# Side-chain preferences of a nanobody modelled against ribonuclease VapC

The target is ribonuclease VapC from the Terrabacteria group.

Target sequence: MTYLFDTDRAADWLNGRADARQLVTRLLPTGIAISAVSYAEIVEGILGGRDPAREEEGFQTFLRAIPVLGIDAAIARRTGELRLDLRRRGLGVNHRALDLFVAATALEHGLTLVTRNTRHYRDVPGLTLYQDA

Starting nanobody, numbered sequentially: QVQLQESGGGLVQAGGSLRLSCAASGNLSNIVLVGWYRQAPGKEREFVAGIVIMGSLEYADSVKGRFTISRDNAKNTVYLQMNSLKPEDTAVYYCAVHKRDEYNPLVVYSYWGQGTQVTVSS

The predicted pose of the binder on its target:
């Protein structure tokens, strides 16, 4: 089963953190992807960072191995369904609007989400979260 | 399709050295990770060392500083230099190539060598 890295995990790898490198090395044989949401957030960080040209080069290297999953109509529909389901259960949606697109991407493709921000996803039905400890 | 042929295993005393080789042939495009894994009796296969996309080198904590992975692109061969060997390094060592599928980028295929035994006596 392929893994979907959230922005935090992808950024940790791009920043060269030892734990992220070990995690990527362990999961890469099964497959790793990122969402379009993470792509945008990584680009924002690169363009606002200290050395955009160097960081962009690193990101392009990352993209040679890591596919980016776009938001199509199916994922957009799933996001709307998730938002309604969570609201009907009395749960917040507005503080995590982009995270719900990430969750819908994982659900539509049958992926396991890898993130440190598990509190934003724990109540999403059907979503599998990677257990990192 | 990828074919992998390992060599260089054997019996060595603790503190000694060995060099493993893995010759690769076939379709070597779209490789995301190439490297070495090991499996000791009664244990699960574990990552040892690898070359991740565009040459980034990664090592398991247990071998860092003692093992060195390298490659010769002209020969399509990956090497594992193992120094300061310990009895705990005793295992079957496997070379592996992990490739992203050309048509479905969510799919990764793994190709494995037959394994070579490394035995470190105390």
């Amino acid at each position: 089963m392929t893994y979907l890295f959230d922005t935090d995990r992808a950024a940790d790898w791009l920043n060269g953190r030892a734990d992220a490198r070990q995690l990527v090395t362990r999961l890469l044989p099964t497959g790793i992807a990122i969402s379009a949401v993470s792509y945008a957030e990584i680009v924002e960080g690169i363009l606002g960072g200290r050395d955009p040209a160097r960081e962009e080069e690193g990101f392009q290297t990352f993209l040679r191995a890591i596919p980016v999953l776009g938001i199509d109509a199916a994922i957009a529909r799933r996001t709307g369904e998730l938002r309604l389901d969570l609201r009907r259960r009395g749960l917040g949606v507005n503080h995590r609007a982009l995270d719900l697109f990430v969750a819908a991407t994982a659900l539509e493709h049958g992926l396991t989400l890898v993130t440190r921000n598990t509190r934003h996803y724990r109540d999403v039905p059907g979503l599998t979260l990677y257990q990192d400890a | 399709q990828v074919q992998l042929q390992e060599s260089g295993g054997g019996l060595v005393q603790a503190g000694g050295s060995l060099r493993l080789s893995c010759a690769a042939s076939g379709n070597l495009s779209n490789i995301v990770l190439v490297g070495w894994y090991r499996q000791a009796p009664g244990k699960e296969r574990e990552f040892v060392a690898g070359i991740v996309i565009m040459g980034s080198l990664e090592y398991a904590d247990s071998v860092k500083g003692r093992f060195t992975i390298s490659r010769d692109n002209a020969k399509n061969t990956v090497y594992l230099q193992m120094n300061s060997l310990k009895p705990e390094d005793t295992a079957v060592y496997y070379c592996a190539v992990h490739k992203r599928d050309e048509y479905n980028p969510l799919v990764v295929y793994s190709y494995w060598g037959q394994g070579t035994q490394v035995t470190v006596s105390s």

All structures and changes in binding described here are computed predictions, not measurements.

## CDR1 and CDR3 along the target surface

The first mutant changes valine 32 to tyrosine in the binder's CDR1, where the valine rests against target Leu28 and Ala65. Upon this substitution, the complex is predicted to form far less readily, and the starting design remains the reference. The mutant cannot be placed reliably on the target, perhaps because a site that suits valine has no room for a ring.

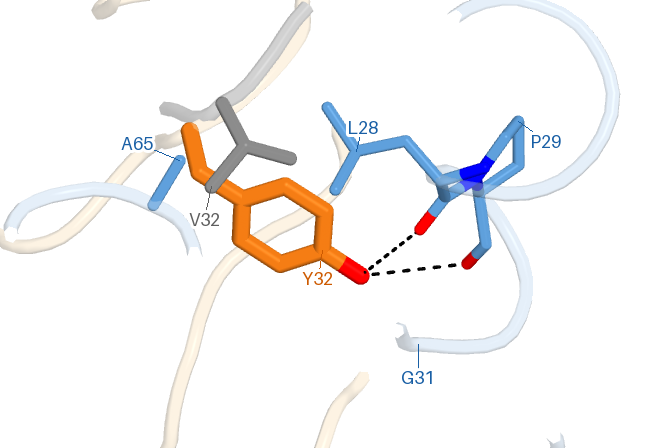
Valine 32 to tyrosine beside Leu28 and Ala65, with the old side chain in gray, the new one in orange and target residues in blue. These views use one predicted model apiece and draw its polar contacts as dashes; a bond that most other predictions lack is treated as absent in the text.

In CDR3, the binder's Leu106 contacts target Leu69 and forms a backbone hydrogen bond with target Thr2. Calculations indicate that changing leucine 106 to isoleucine is roughly neutral toward complex formation, so leucine stays. Isoleucine preserves both interactions and also reaches target Pro67, suggesting that either aliphatic shape fits.

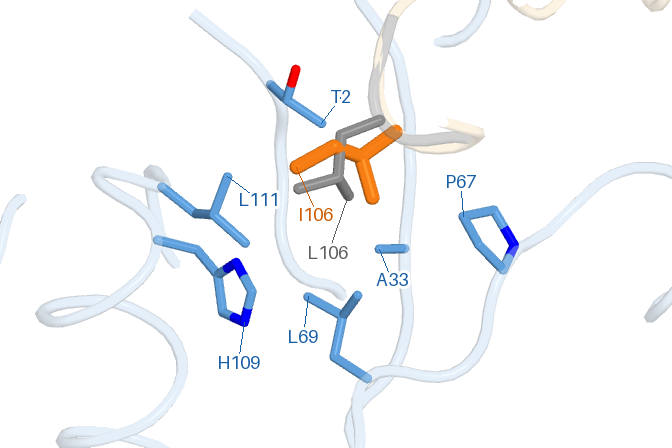
Leucine 106 to isoleucine near target Thr2, Pro67 and Leu69.

Changing serine 110 to phenylalanine enlarges a CDR3 residue that only grazes target Pro29. In silico, affinity declines sharply relative to the reference, which is retained. No dependable binding geometry emerges, though the ring may crowd the target or displace the loop.

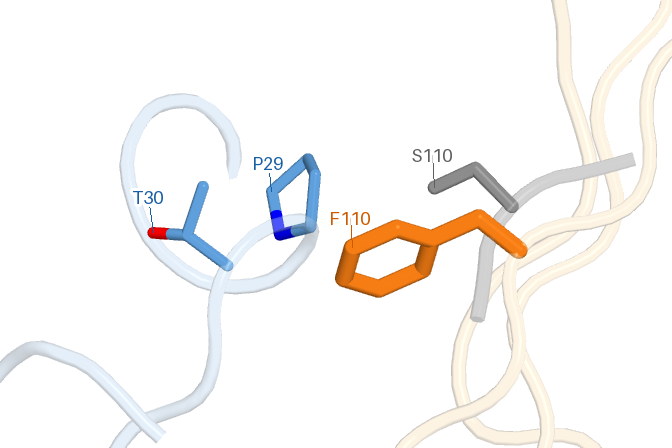
Serine 110 to phenylalanine near target Pro29 and Thr30.

The binder's His98, also in CDR3, lies against the same proline. When histidine 98 is changed to serine, predicted affinity moves steeply downward, and histidine is kept. The arrangement of this complex is also uncertain; serine is plausibly too small to replace the ring's contact with Pro29.

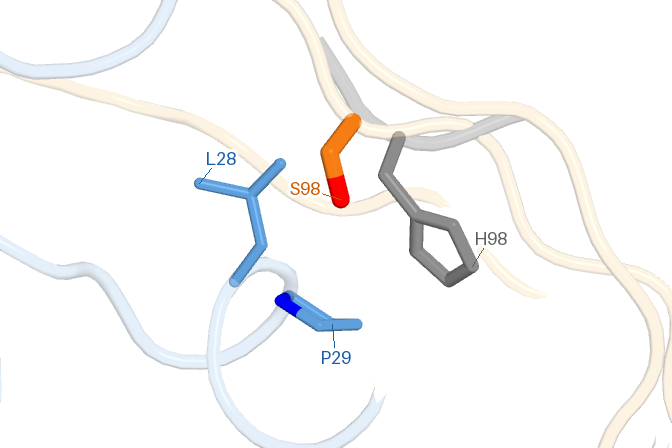
Histidine 98 to serine beside target Leu28 and Pro29.

## CDR2 and CDR3 around the target's Trp13 and Pro67

The substitution of serine 56 to valine alters a CDR2 residue with no persistent target contact. The modelled complex forms more readily, and this mutant becomes the reference. Val56 now meets target Trp13, probably offering the indole a better nonpolar partner. Its neighbours engage too: binder Val52 reaches target Thr25, Ile53 reaches target Leu28, and the Leu57 backbone hydrogen-bonds to target Arg21.

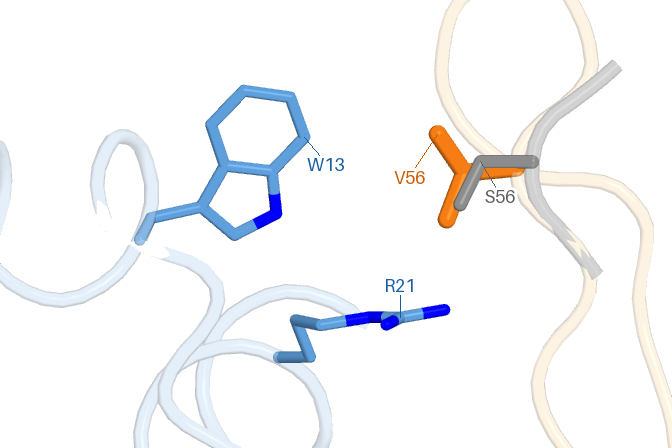
Serine 56 to valine beside target Trp13 and Arg21.

The binder's Glu102, in CDR3, also lacks a lasting contact. Calculations indicate that changing glutamate 102 to proline has little effect on complex formation, and it is not adopted. Proline stays clear of the target as well, which may explain why the lost charge and stiffer backbone are tolerated.

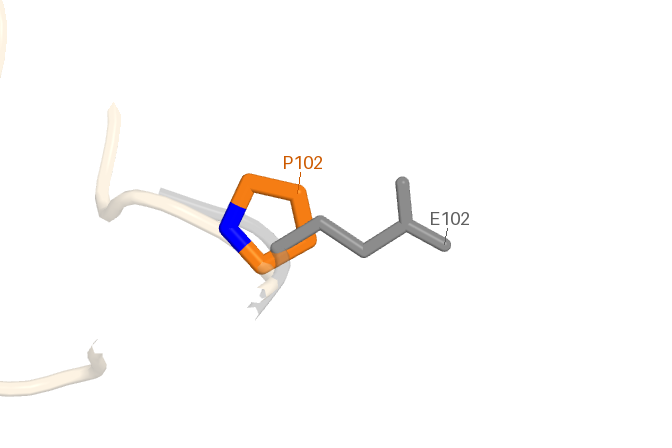
Glutamate 102 to proline, with no target residue close enough to show.

Changing methionine 54 to asparagine shortens a CDR2 side chain that lies against target Thr61 and Arg64. Computed affinity declines, so the reference stands. Asn54 retains only Thr61, while binder Ile53 trades target Trp13 and Leu28 for Arg64. A short, neutral amide seems unable to engage the arginine and hold the loop in place.

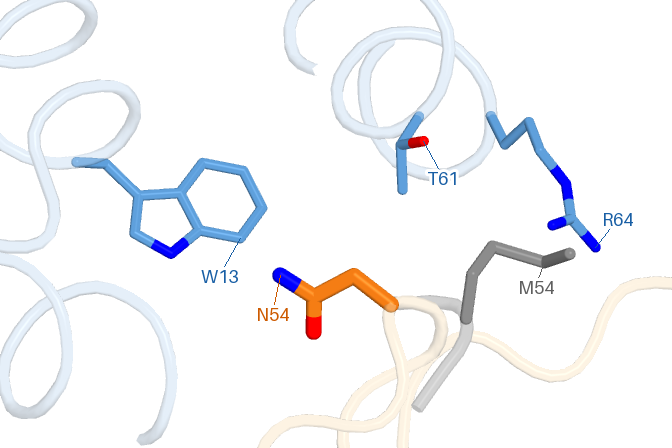
Methionine 54 to asparagine near target Trp13, Thr61 and Arg64.

Another mutant changes leucine 106 to tyrosine, at the binder position that adjoins target Thr2 and Leu69. Predicted affinity moves far downward, and leucine remains. Tyrosine touches target Met1, Pro67 and Leu69, but the backbone hydrogen bond to Thr2 is gone, suggesting that the bulkier ring pushes the main chain out of position.

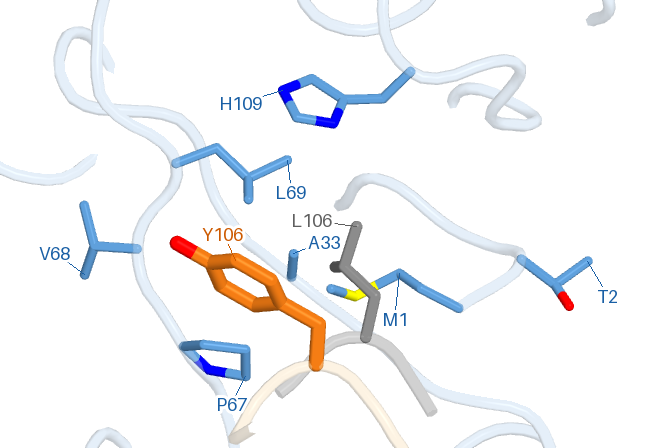
Leucine 106 to tyrosine near target Met1, Thr2, Pro67 and Leu69.

The binder's Ile53 nestles among target Trp13, Leu28, Thr61 and Ala65. Upon changing isoleucine 53 to lysine, the complex is expected to form much less readily, and the mutant is set aside. Of those partners, lysine keeps only Ala65; it turns to target Arg64 and hydrogen-bonds to its backbone. Binder Val32, Val52 and Leu57 also lose contacts. This largely hydrophobic site probably cannot accommodate a charge.

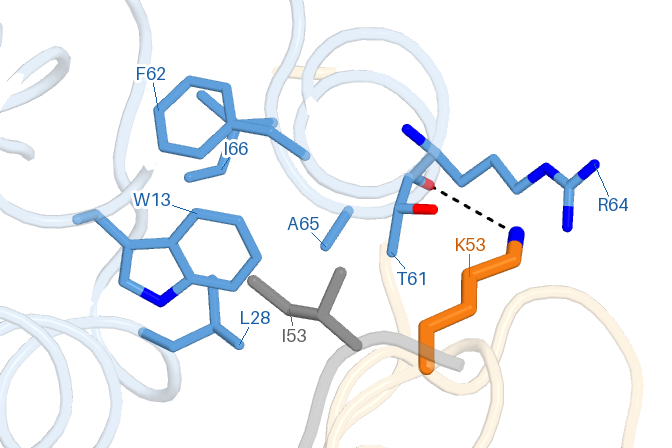
Isoleucine 53 to lysine among target Trp13, Leu28, Thr61, Arg64 and Ala65.

## Polar and nonpolar contacts near the target's Arg21, Arg64 and amino terminus

Changing valine 108 to tyrosine replaces a CDR3 residue that sits on target Pro29 and Thr30. Calculations indicate an essentially neutral effect on complex formation, so valine is retained. Tyrosine instead contacts target Met1 and Gly31 and hydrogen-bonds to the backbone of target Ala65. Binder Pro105 leaves target Pro67, and Leu106 loses its hydrogen bond, so gains and losses appear to cancel.

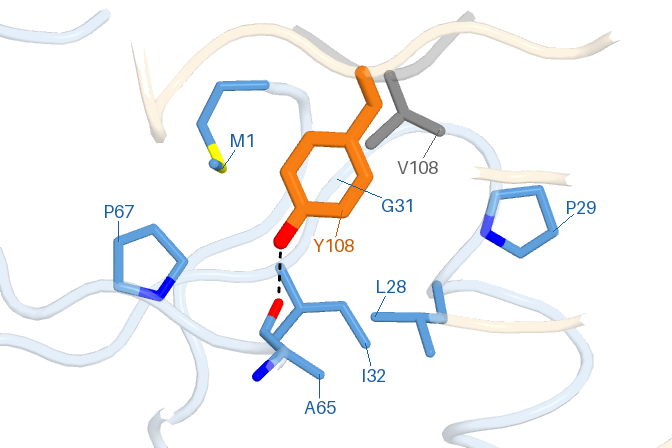
Valine 108 to tyrosine near target Met1, Pro29, Gly31 and Ala65.

The substitution of arginine 100 to alanine truncates a CDR3 side chain that hydrogen-bonds to the backbone of target Arg64. In silico, affinity falls below that of the reference, and arginine stays. Alanine makes no stable contact, and binder Val52 and Ile53 lose some packing, hinting that the arginine helps steady the wider interface.

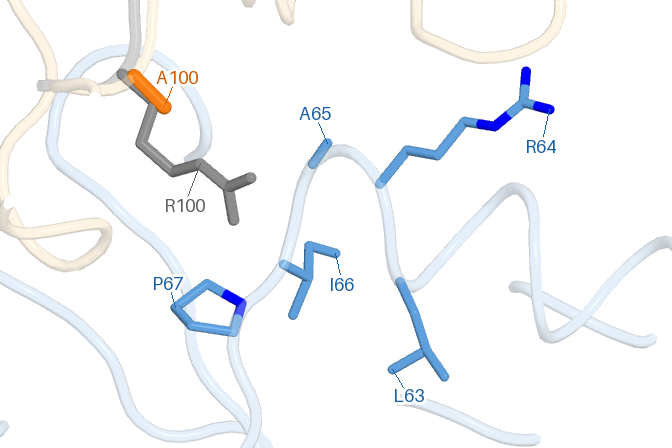
Arginine 100 to alanine near target Arg64 and Ala65.

In CDR2, the binder's Glu58 forms a salt bridge with target Arg21 and touches target Thr25. When glutamate 58 is changed to tryptophan, predicted affinity drops steeply, leaving the reference unchanged. Tryptophan lies against target Gln22 and Thr25 without the salt bridge, and binder Ile53 loses much of its packing. The missing charge and added bulk may both contribute.

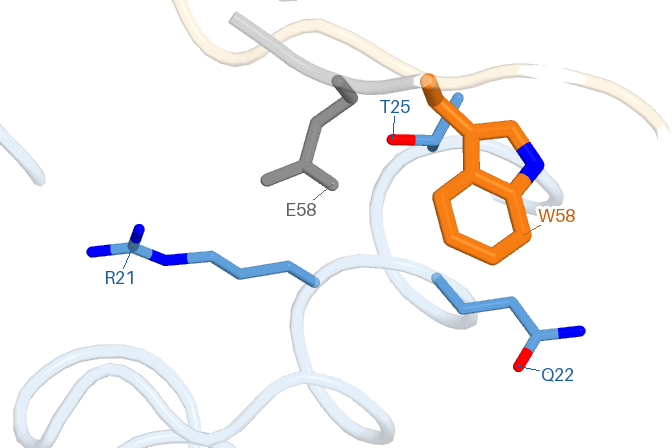
Glutamate 58 to tryptophan near target Arg21, Gln22 and Thr25.

Changing leucine 106 to serine places a small polar group where the binder meets target Thr2 and Leu69. The modelled complex forms far less readily, and leucine is again kept. Serine merely brushes target Met1, Pro67 and Leu69, and the backbone hydrogen bond disappears. Together with isoleucine and tyrosine, this points to a preference for a medium-sized aliphatic residue.

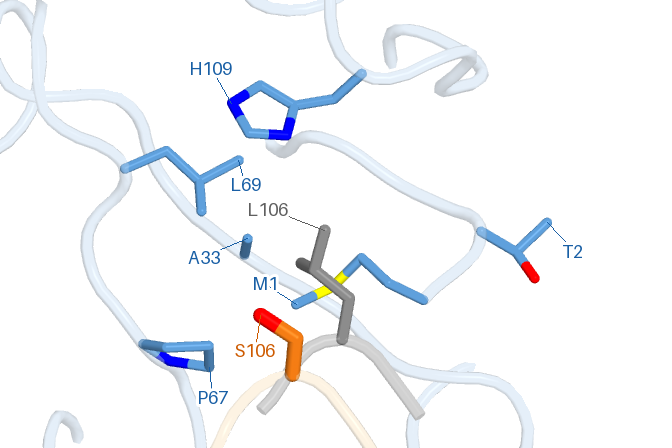
Leucine 106 to serine near target Met1, Thr2, Pro67 and Leu69.

The substitution of methionine 54 to glutamate introduces an acid where the binder contacts target Thr61 and Arg64. Calculations indicate that it favors complex formation, and the mutant becomes the reference. Glu54 forms a salt bridge with Arg64, while binder Ile53 gains target Phe62 and binder Leu33 gains target Thr25. Given the asparagine result, the benefit probably comes from charge and reach, not polarity alone.

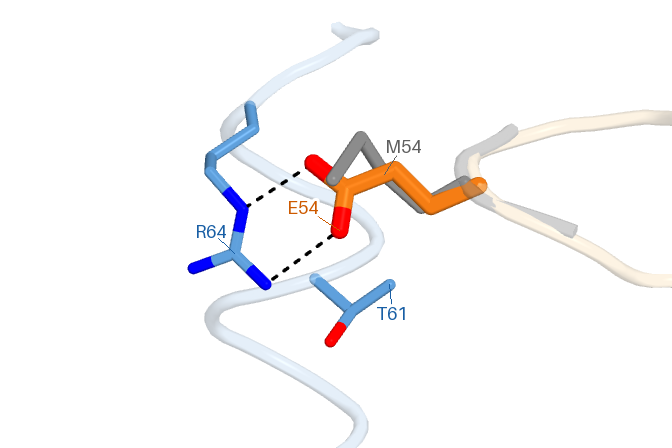
Methionine 54 to glutamate beside target Thr61 and Arg64.

## The surface around the target's Pro29 and the margin of CDR1

Changing histidine 98 to phenylalanine exchanges the binder's ring against target Pro29. Computed affinity is on par with the reference, so histidine remains. Phenylalanine keeps that contact, and the contrast with serine suggests that the ring matters more than its polar nitrogens.

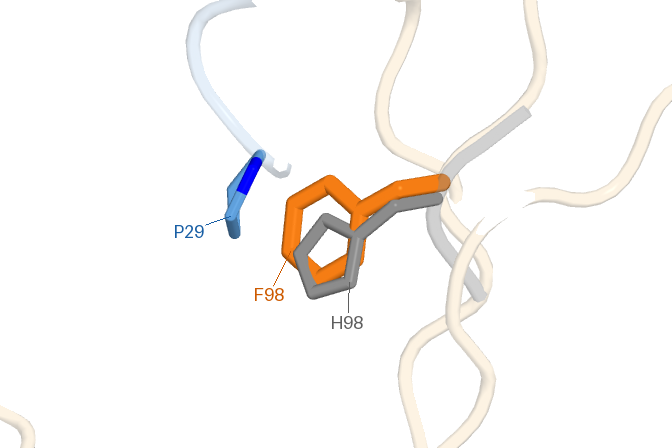
Histidine 98 to phenylalanine beside target Pro29.

The binder's Ile31, in CDR1, has no consistent partner on the target. When isoleucine 31 is changed to threonine, predicted affinity hardly moves, and the substitution is not carried forward. Threonine makes no lasting contact either, consistent with a position outside the binding surface.

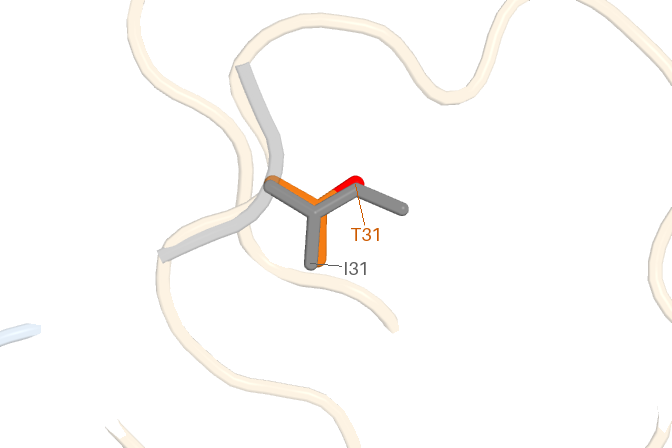
Isoleucine 31 to threonine, with no target residue close enough to show.

## The interface as a whole

The best design combines serine 56 to valine with methionine 54 to glutamate. It is predicted to bind far better than the starting nanobody, and its interface is modelled with confidence.

Final sequence: QVQLQESGGGLVQAGGSLRLSCAASGNLSNIVLVGWYRQAPGKEREFVAGIVIEGVLEYADSVKGRFTISRDNAKNTVYLQMNSLKPEDTAVYYCAVHKRDEYNPLVVYSYWGQGTQVTVSS

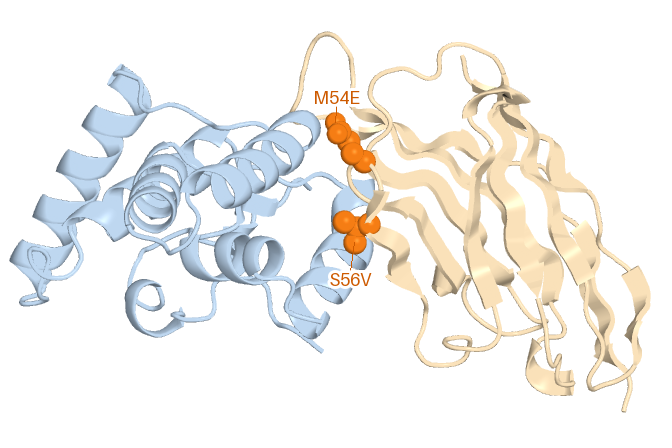
The final complex, with the target in pale blue, the binder in pale orange and the substituted side chains, Glu54 and Val56, as orange spheres.

The predictions favor a compact hydrophobic centre flanked by charge pairs. On the binder, Val32 and Ile53 cover the target surface around Leu28 and Ala65, and Val56 adds nonpolar contact with Trp13. Glutamates at binder positions 54 and 58 pair with target Arg64 and Arg21, respectively. In CDR3, the models favor a ring at 98 against target Pro29, arginine at 100 to reach the target backbone, and leucine or isoleucine at 106 beside target Thr2 and Leu69. Binder positions 31, 102 and 108 tolerate the one alternative tried at each.

The predictions argue against large aromatic residues at binder positions 32, 58, 106 and 110, lysine at 53, asparagine at 54, and very small side chains at 98, 100 and 106.